The target was a DUF2188 domain-containing protein from Alphaproteobacteria.

Target sequence: MSTAGKQIVVEGHSFEIMTQQQGSTWSVEVVNSAKTAFAFDPTFKSEEDAIAHASDALQSTDINTYLG

Starting nanobody, numbered sequentially along the chain: EVQLVESGGGLVQPGGSLRLSCAASGFTFSSTDWIHWVRRAPGKGEELVARILLLTGNTYYADSVKGRFTISADISKNTAYLQMNSLRVEDTAVYYCARYRLVEEDGTYYLRPDHWGQGTLVTVSS

Co-folded model of the target and the binder:
């Protein structure tokens, strides 16, 4: 089961945050405007935790890592 | 009543150390909270000094403080810390802590502060 459709904007670049429940844990990907997906490890115990982790990574890392 | 209270500021010589604390009252820090330390020097704007996501312990530091300052948090004590080593005159400022959270508006997440401390003064002077 996945939850789609929430966005975050970082340094003027938009990303869609995509989550999926995998049994008792959650995974997360971010999808950039070019439709490239970036998956985040590790798997989290809640959707909220997964979203927080992905958001932190986008805001804490050189954004060029997530473009293209 | 929800509060953040900074402490640990004071007068210190260049090269010295201070440890600032930021204690939450009236609420409990959550894993999805970010804690920021922000400083404002006389005649200057606000500068983000450091932040931490409590879930992972992942940190960010301004270039001006990297290698000298360390942010940490102890969720069980509801307190965040800023360890400041090798202090310089240019570190003189009022230091504030703030809690940031993701806020969703019309399908978009924003990282926004919802509580600020009143600040603690750090003076570095020979």
């Amino acid at each position: 089961m996945s939850t789609a459709g929430k966005q975050i904007v970082v340094e003027g670049h938009s990303f869609e945050i995509m989550t999926q429940q995998q049994g008792s844990t959650w995974s997360v990907e971010v999808v950039n405007s070019a439709k490239t997906a970036f998956a985040f490890d590790p798997t989290f115990k809640s959707e909220e935790d997964a979203i927080a982790h992905a958001s932190d990574a986008l805001q804490s890392t050189d954004i060029n890592t997530y473009l293209g | 009543e929800v509060q953040l209270v900074e402490s640990g500021g004071g007068l210190v010589q260049p090269g010295g150390s201070l440890r600032l604390s930021c204690a939450a009252s009236g609420f409990t820090f959550s894993s999805t909270d970010w804690i920021h330390w922000v400083r404002r020097a006389p005649g200057k704007g606000e500068e983000l000094v450091a932040r931490i996501l409590l879930l992972t312990g992942n940190t960010y530091y301004a270039d001006s403080v990297k290698g000298r300052f360390t942010i940490s948090a102890d969720i069980s004590k509801n307190t965040a810390y800023l360890q400041m080593n090798s202090l310089r005159v240019e570190d003189t400022a009022v230091y504030y802590c703030a809690r940031y959270r993701l806020v969703e508006e019309d399908g978009t997440y924003y990282l926004r502060p919802d509580h600020w401390g009143q600040g603690t003064l750090v003076t570095v002077s020979s």

All structures and outcomes described here were computed, and none has been tested by experiment.

The first mutant changed Leu102 to Ile in the binder's CDR3, and its predicted affinity was about the same as that of the starting design, which remained the reference. Leucine had rested against target Ile51 and Ser55, whereas isoleucine reached only Ile51. Losing the Ser55 contact had no evident cost.

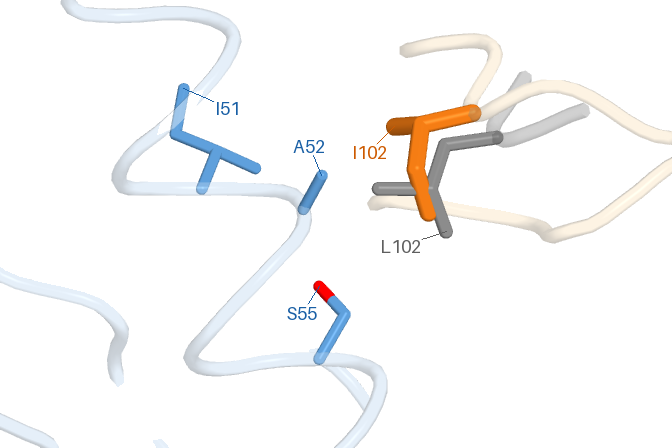
Leu102 to Ile is shown beside target Ile51, Ala52 and Ser55, with the old side chain in gray, the new one in orange and target residues in blue. Dashes in these pictures mark polar contacts in a single prediction; some don't hold up in repeat predictions, and the text doesn't count them.

Changing Leu55 to Tyr in CDR2 together with Tyr109 to Gln in CDR3 made predicted affinity far lower. Leu55 had contacted target Phe44 and Asp49, while Tyr109 had lain against target Lys6, Ile8 and Ile51 and formed a backbone hydrogen bond with Gln7. The mutant could not be placed reliably on the target, and the loss could not be assigned to either change.

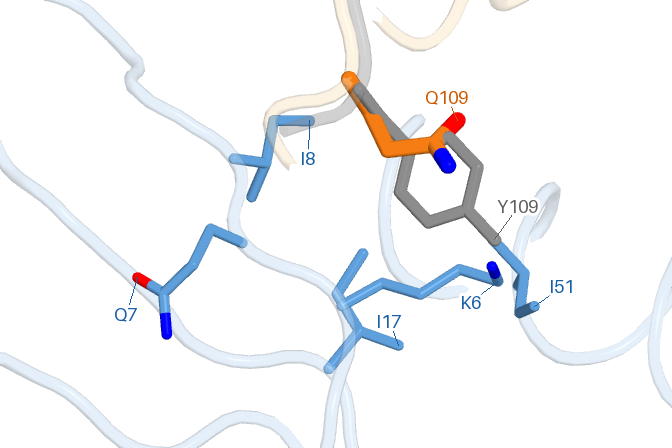
Tyr109 to Gln is shown with target Lys6, Gln7, Ile8, Ile17 and Ile51.

A mutant carrying Leu55 to Asp and Tyr109 to Arg was predicted to bind far more weakly than the reference. Its binding mode was uncertain. An acid near target Asp49 and a base near target Lys6 and the neighboring isoleucines could each have been unfavorable, although their effects were not separated.

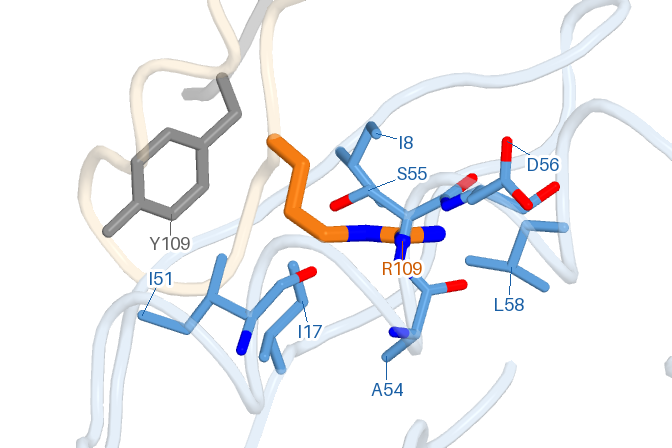
Tyr109 to Arg is overlaid on the reference pose, near target Ile8, Ile17, Ile51 and Ser55.

With Leu55 to Tyr and the CDR3 change Arg101 to Gln, predicted affinity was again far lower, and no dependable complex emerged. Arg101 had made no persistent target contact, so tyrosine may have been too bulky beside target Phe44 and Asp49. The arginine could also have supported the shape of CDR3.

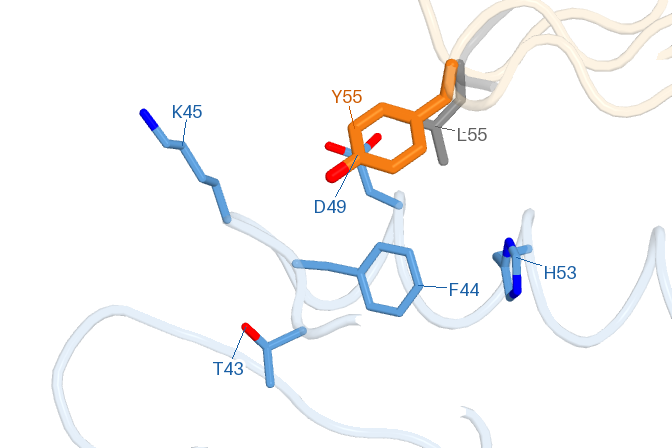
Leu55 to Tyr is shown with target Thr43, Phe44, Lys45, Asp49 and His53.

Tyr109 to Glu, made alone, lowered predicted affinity and left the binder's position uncertain. This result isolated a contribution from the tyrosine. Its ring probably suited the nonpolar surface of target Ile8 and Ile51, where a carboxylate would be costly to bury even with Lys6 nearby.

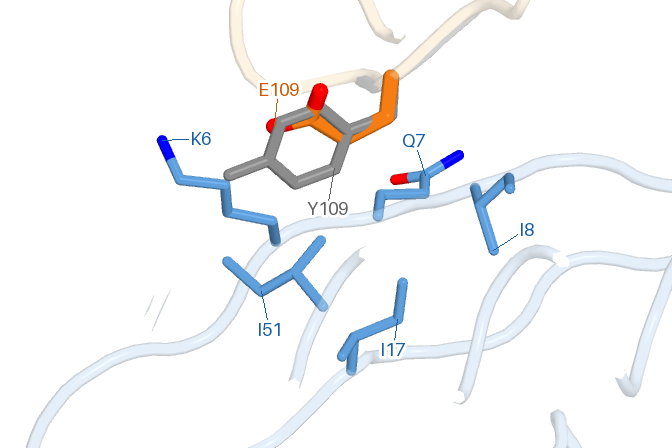
Tyr109 to Glu is shown among target Lys6, Gln7, Ile8, Ile17 and Ile51.

The mutant combining Leu53 to Phe in CDR2 with Glu104 to Asp in CDR3 was predicted to bind more tightly and became the reference. Phenylalanine kept the contacts with target Ala52 and Asp56 and added His53, while the shorter aspartate preserved the salt bridge to target Lys6. Elsewhere, binder Asn58 gained a hydrogen bond to target Ser60, and binder Arg51 lost one to the backbone of target Gln59. Broader coverage of the helix by the ring was a plausible cause, but neither change was made alone.

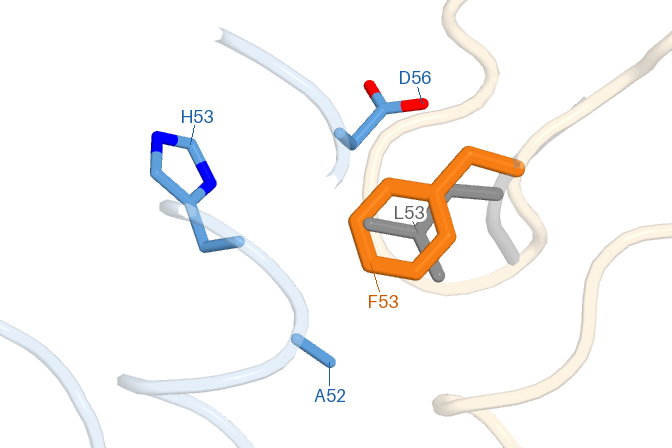
Leu53 to Phe is shown against target Ala52, His53 and Asp56.

Leu102 to Trp with Leu111 to Val, both in CDR3, gave a far lower predicted affinity. In the reference, Leu102 sat against target Ile51 and Ser55, and Leu111 only grazed target Gln59. The large indole may not have fitted against the helix, but the mutant had no trustworthy pose to confirm this, and the valine may have contributed.

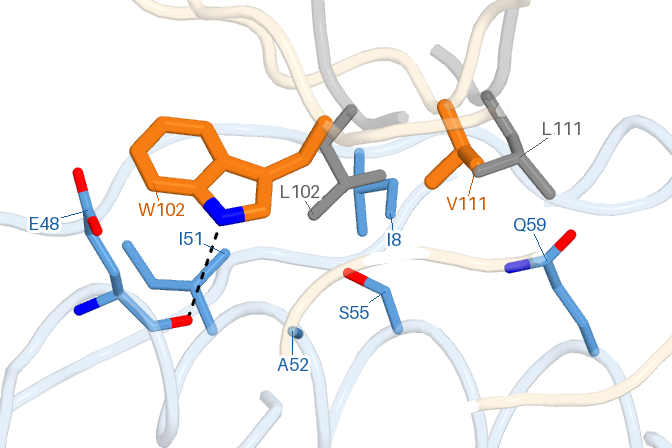
Leu102 to Trp and Leu111 to Val are shown with target Ile8, Glu48, Ile51, Ala52, Ser55 and Gln59.

Predicted affinity was higher after the single change Leu111 to Thr, which was carried forward. In place of leucine's marginal contact, threonine formed hydrogen bonds to target Ser55 and Gln59, suggesting that a small hydroxyl side chain suited this polar part of the helix. Binder Leu102 shifted from target Ser55 to Ala52, binder Thr108 met target Gln7, and binder Tyr109 gained a hydrogen bond to target Lys6. The hydrogen bond from binder Thr32 to target Glu48 was lost.

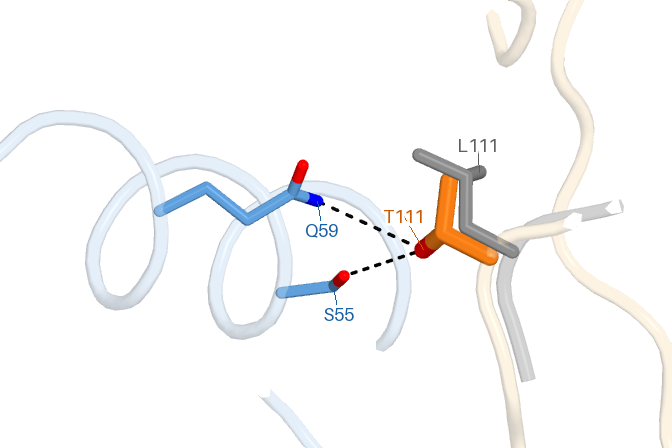
Leu111 to Thr is shown with target Ser55 and Gln59.

When Trp34 to Thr in CDR1 was paired with Thr111 to Gln, the mutant was predicted to bind far more weakly. Trp34 had covered target Ala52, Ser55 and Asp56 and donated a hydrogen bond to Asp56, but the small threonine made no lasting contact. Gln111 still formed a hydrogen bond to target Ser55 and touched Gln59. Removal of the indole was therefore the likelier cause, though it was not isolated.

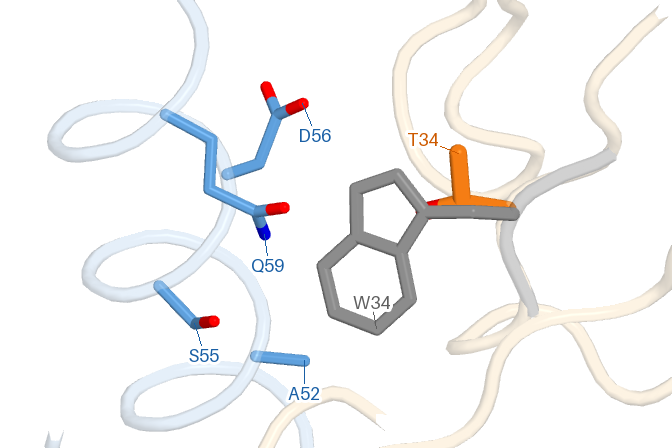
Trp34 to Thr is shown beside target Ala52, Ser55, Asp56 and Gln59.

Tyr110 to Arg in CDR3 was enough on its own to make predicted affinity far lower. The tyrosine had leaned on Val9 in a target strand, and the mutant found no well-defined position. A flexible, charged side chain was presumably a poor substitute for a ring against this nonpolar residue.

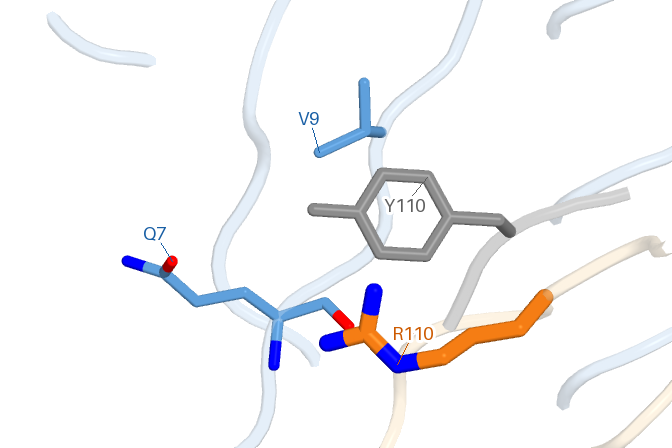
Tyr110 to Arg is overlaid on the reference pose beside target Gln7 and Val9.

Leu102 to Ile was then made in the reference carrying Phe53, Asp104 and Thr111, where it gave a higher predicted affinity and was retained. Both isomers contacted target Ile51 and Ala52, and binder Tyr109 lost its hydrogen bond to target Lys6, so the contacts did not explain the gain. Because the same change had been neutral in the starting design, its value appeared to depend on the surrounding residues.

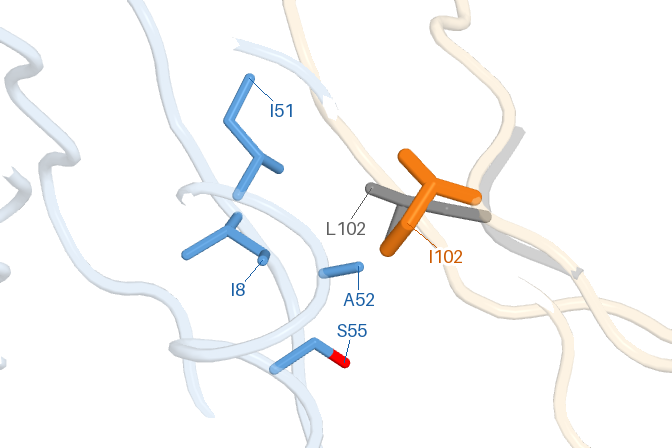
Leu102 to Ile is shown with target Ile8, Ile51, Ala52 and Ser55.

A mutant with Phe53 to Leu and Thr111 to Val was predicted to bind more weakly. Leucine gave up the contact with target His53. Valine, similar to threonine in shape but lacking its hydroxyl, touched target Gln59 and could not keep the hydrogen bond to Ser55. Hydrogen bonds from binder Asn58 to target Ser60 and between the backbones of binder Gly107 and target Gln7 also disappeared. The result agreed with the earlier gains at both positions without separating them.

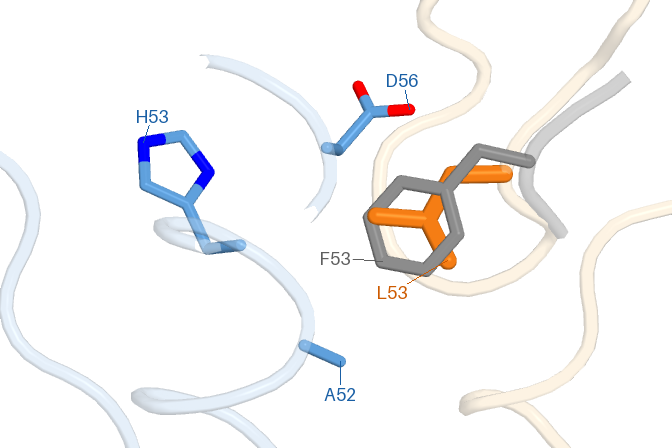
Phe53 to Leu is shown against target Ala52, His53 and Asp56.

Gly107 to Asp in CDR3 left predicted affinity essentially unchanged and was not kept. Both residues formed the backbone hydrogen bond with target Gln7, which probably explained the tolerance, since that interaction did not involve a side chain.

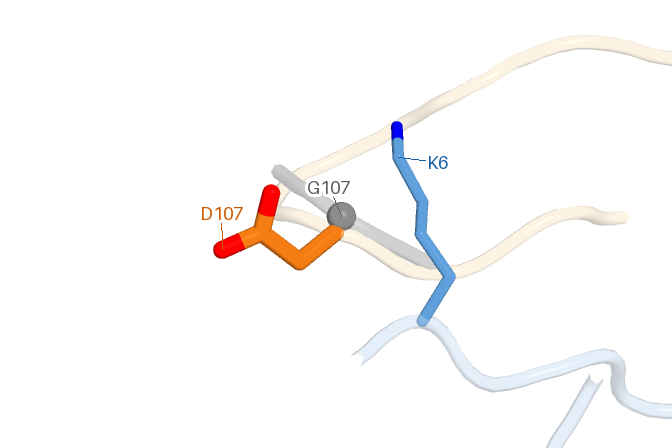
Gly107 to Asp is shown near target Lys6.

The Thr56 to Ser mutant, in CDR2, was predicted to bind about as tightly as the reference and did not replace it. Threonine had only brushed target His53 and Asp56, and serine kept a light contact with Asp56. The missing methyl group seemed to matter little at this peripheral position.

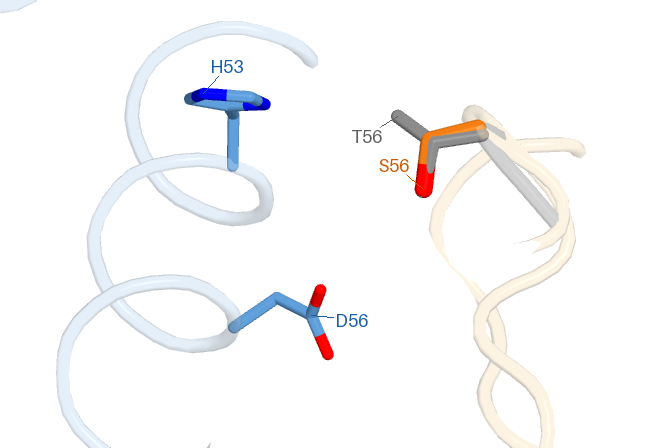
Thr56 to Ser is shown with target His53 and Asp56.

Changing Asn58 to Leu in CDR2 lowered predicted affinity. The asparagine amide had formed hydrogen bonds with target Asp56 and Ser60, whereas leucine made only a glancing contact with Asp56. The two side chains are similar in size, so the loss most likely reflected the missing polar group.

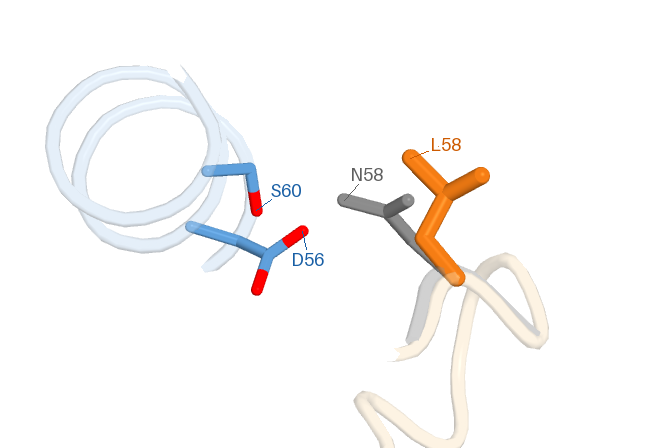
Asn58 to Leu is shown beside target Asp56 and Ser60.

Asp104 to Trp produced no appreciable difference in predicted affinity, and the reference kept its aspartate. The salt bridge with target Lys6 gave way to contact between the indole and the same lysine, and binder Thr108 gained a contact with target Val9. The new packing may have offset the lost charge pair.

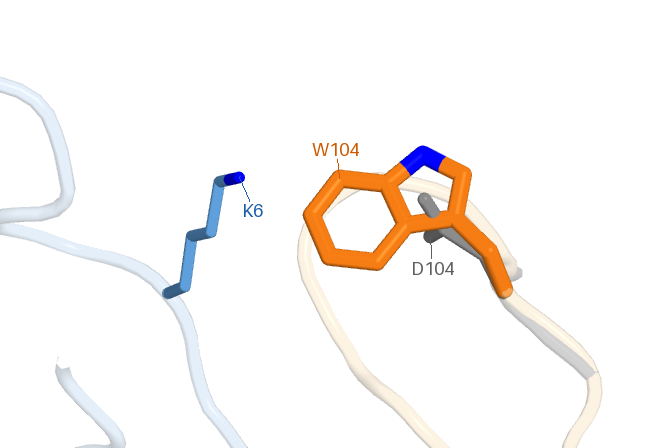
Asp104 to Trp is shown next to target Lys6.

Predicted affinity was far lower for the mutant combining Phe53 to Trp with Tyr109 to His. Phe53 had lain across target Ala52, His53 and Asp56. Tyr109 by then contacted target Lys6, Ile8, Ile17 and Ile51, with backbone hydrogen bonds to Gln7 and Val9. The mutant's placement was unreliable, so crowding by tryptophan and poorer nonpolar coverage by the smaller histidine both remained possible causes.

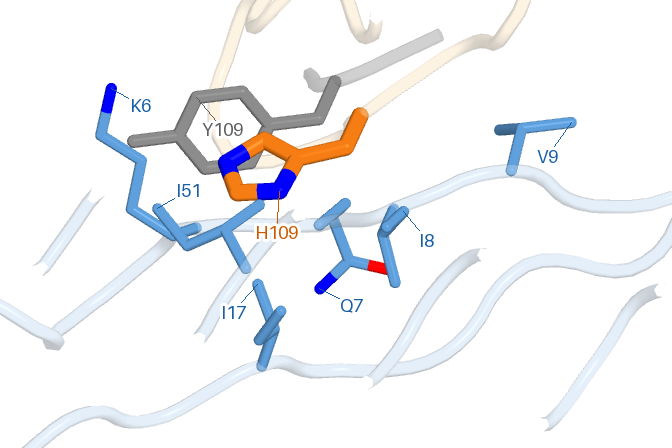
Tyr109 to His is overlaid on the reference pose among target Lys6, Gln7, Ile8, Val9, Ile17 and Ile51.

Ser31 to Thr in CDR1 gave a predicted affinity comparable to that of the reference and was not adopted. A faint contact with target Asp49 became a hydrogen bond. A bond at the edge of an interface competes with water, which may explain why it brought no clear benefit.

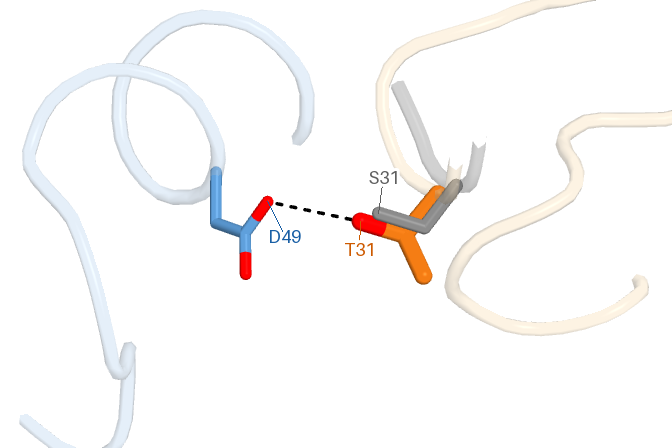
Ser31 to Thr is shown with target Asp49.

The best design overall carried Leu53 to Phe, Leu102 to Ile, Glu104 to Asp and Leu111 to Thr. It was predicted to bind far more tightly than the starting nanobody, and its interface was modelled with moderate confidence.

Final sequence: EVQLVESGGGLVQPGGSLRLSCAASGFTFSSTDWIHWVRRAPGKGEELVARIFLLTGNTYYADSVKGRFTISADISKNTAYLQMNSLRVEDTAVYYCARYRIVDEDGTYYTRPDHWGQGTLVTVSS

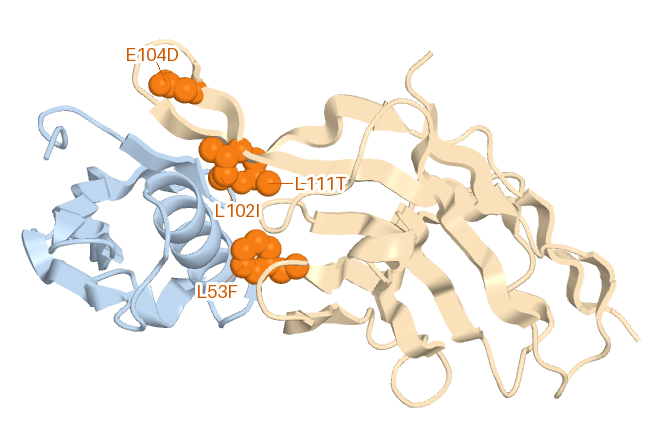
The whole final complex is shown with the target in pale blue, the binder in pale orange and the side chains that differ from the start as orange spheres.

Taken together, the predictions favored a binder that engaged both the target helix from Glu48 to Ser60 and the target strand from Gln7 to Val9. Along the strand, binder Gly107 and Tyr109 supplied backbone hydrogen bonds, and aromatic side chains covered the nonpolar surface, with Tyr109 against target Ile8, Ile17 and Ile51 and Tyr110 against target Val9. On the helix, the favored binder placed Trp34 and Phe53 over target Ala52 and Asp56, and a medium-sized aliphatic residue, Ile102, against target Ile51 and Ala52. The polar end of the helix was best matched by small hydrogen-bonding side chains, with binder Asn58 meeting target Asp56 and Ser60, and binder Thr111 meeting target Ser55.

Binder positions 31, 56, 104 and 107 tolerated the changes tried. The predictions argued against replacing Tyr109 or Tyr110 with a charged residue, or Asn58 with a nonpolar one. With less certainty, because these changes came in pairs, they also disfavored shrinking Trp34, putting tryptophan at 53 or 102, removing the hydroxyl at 111, and replacing Leu55 with tyrosine or aspartate.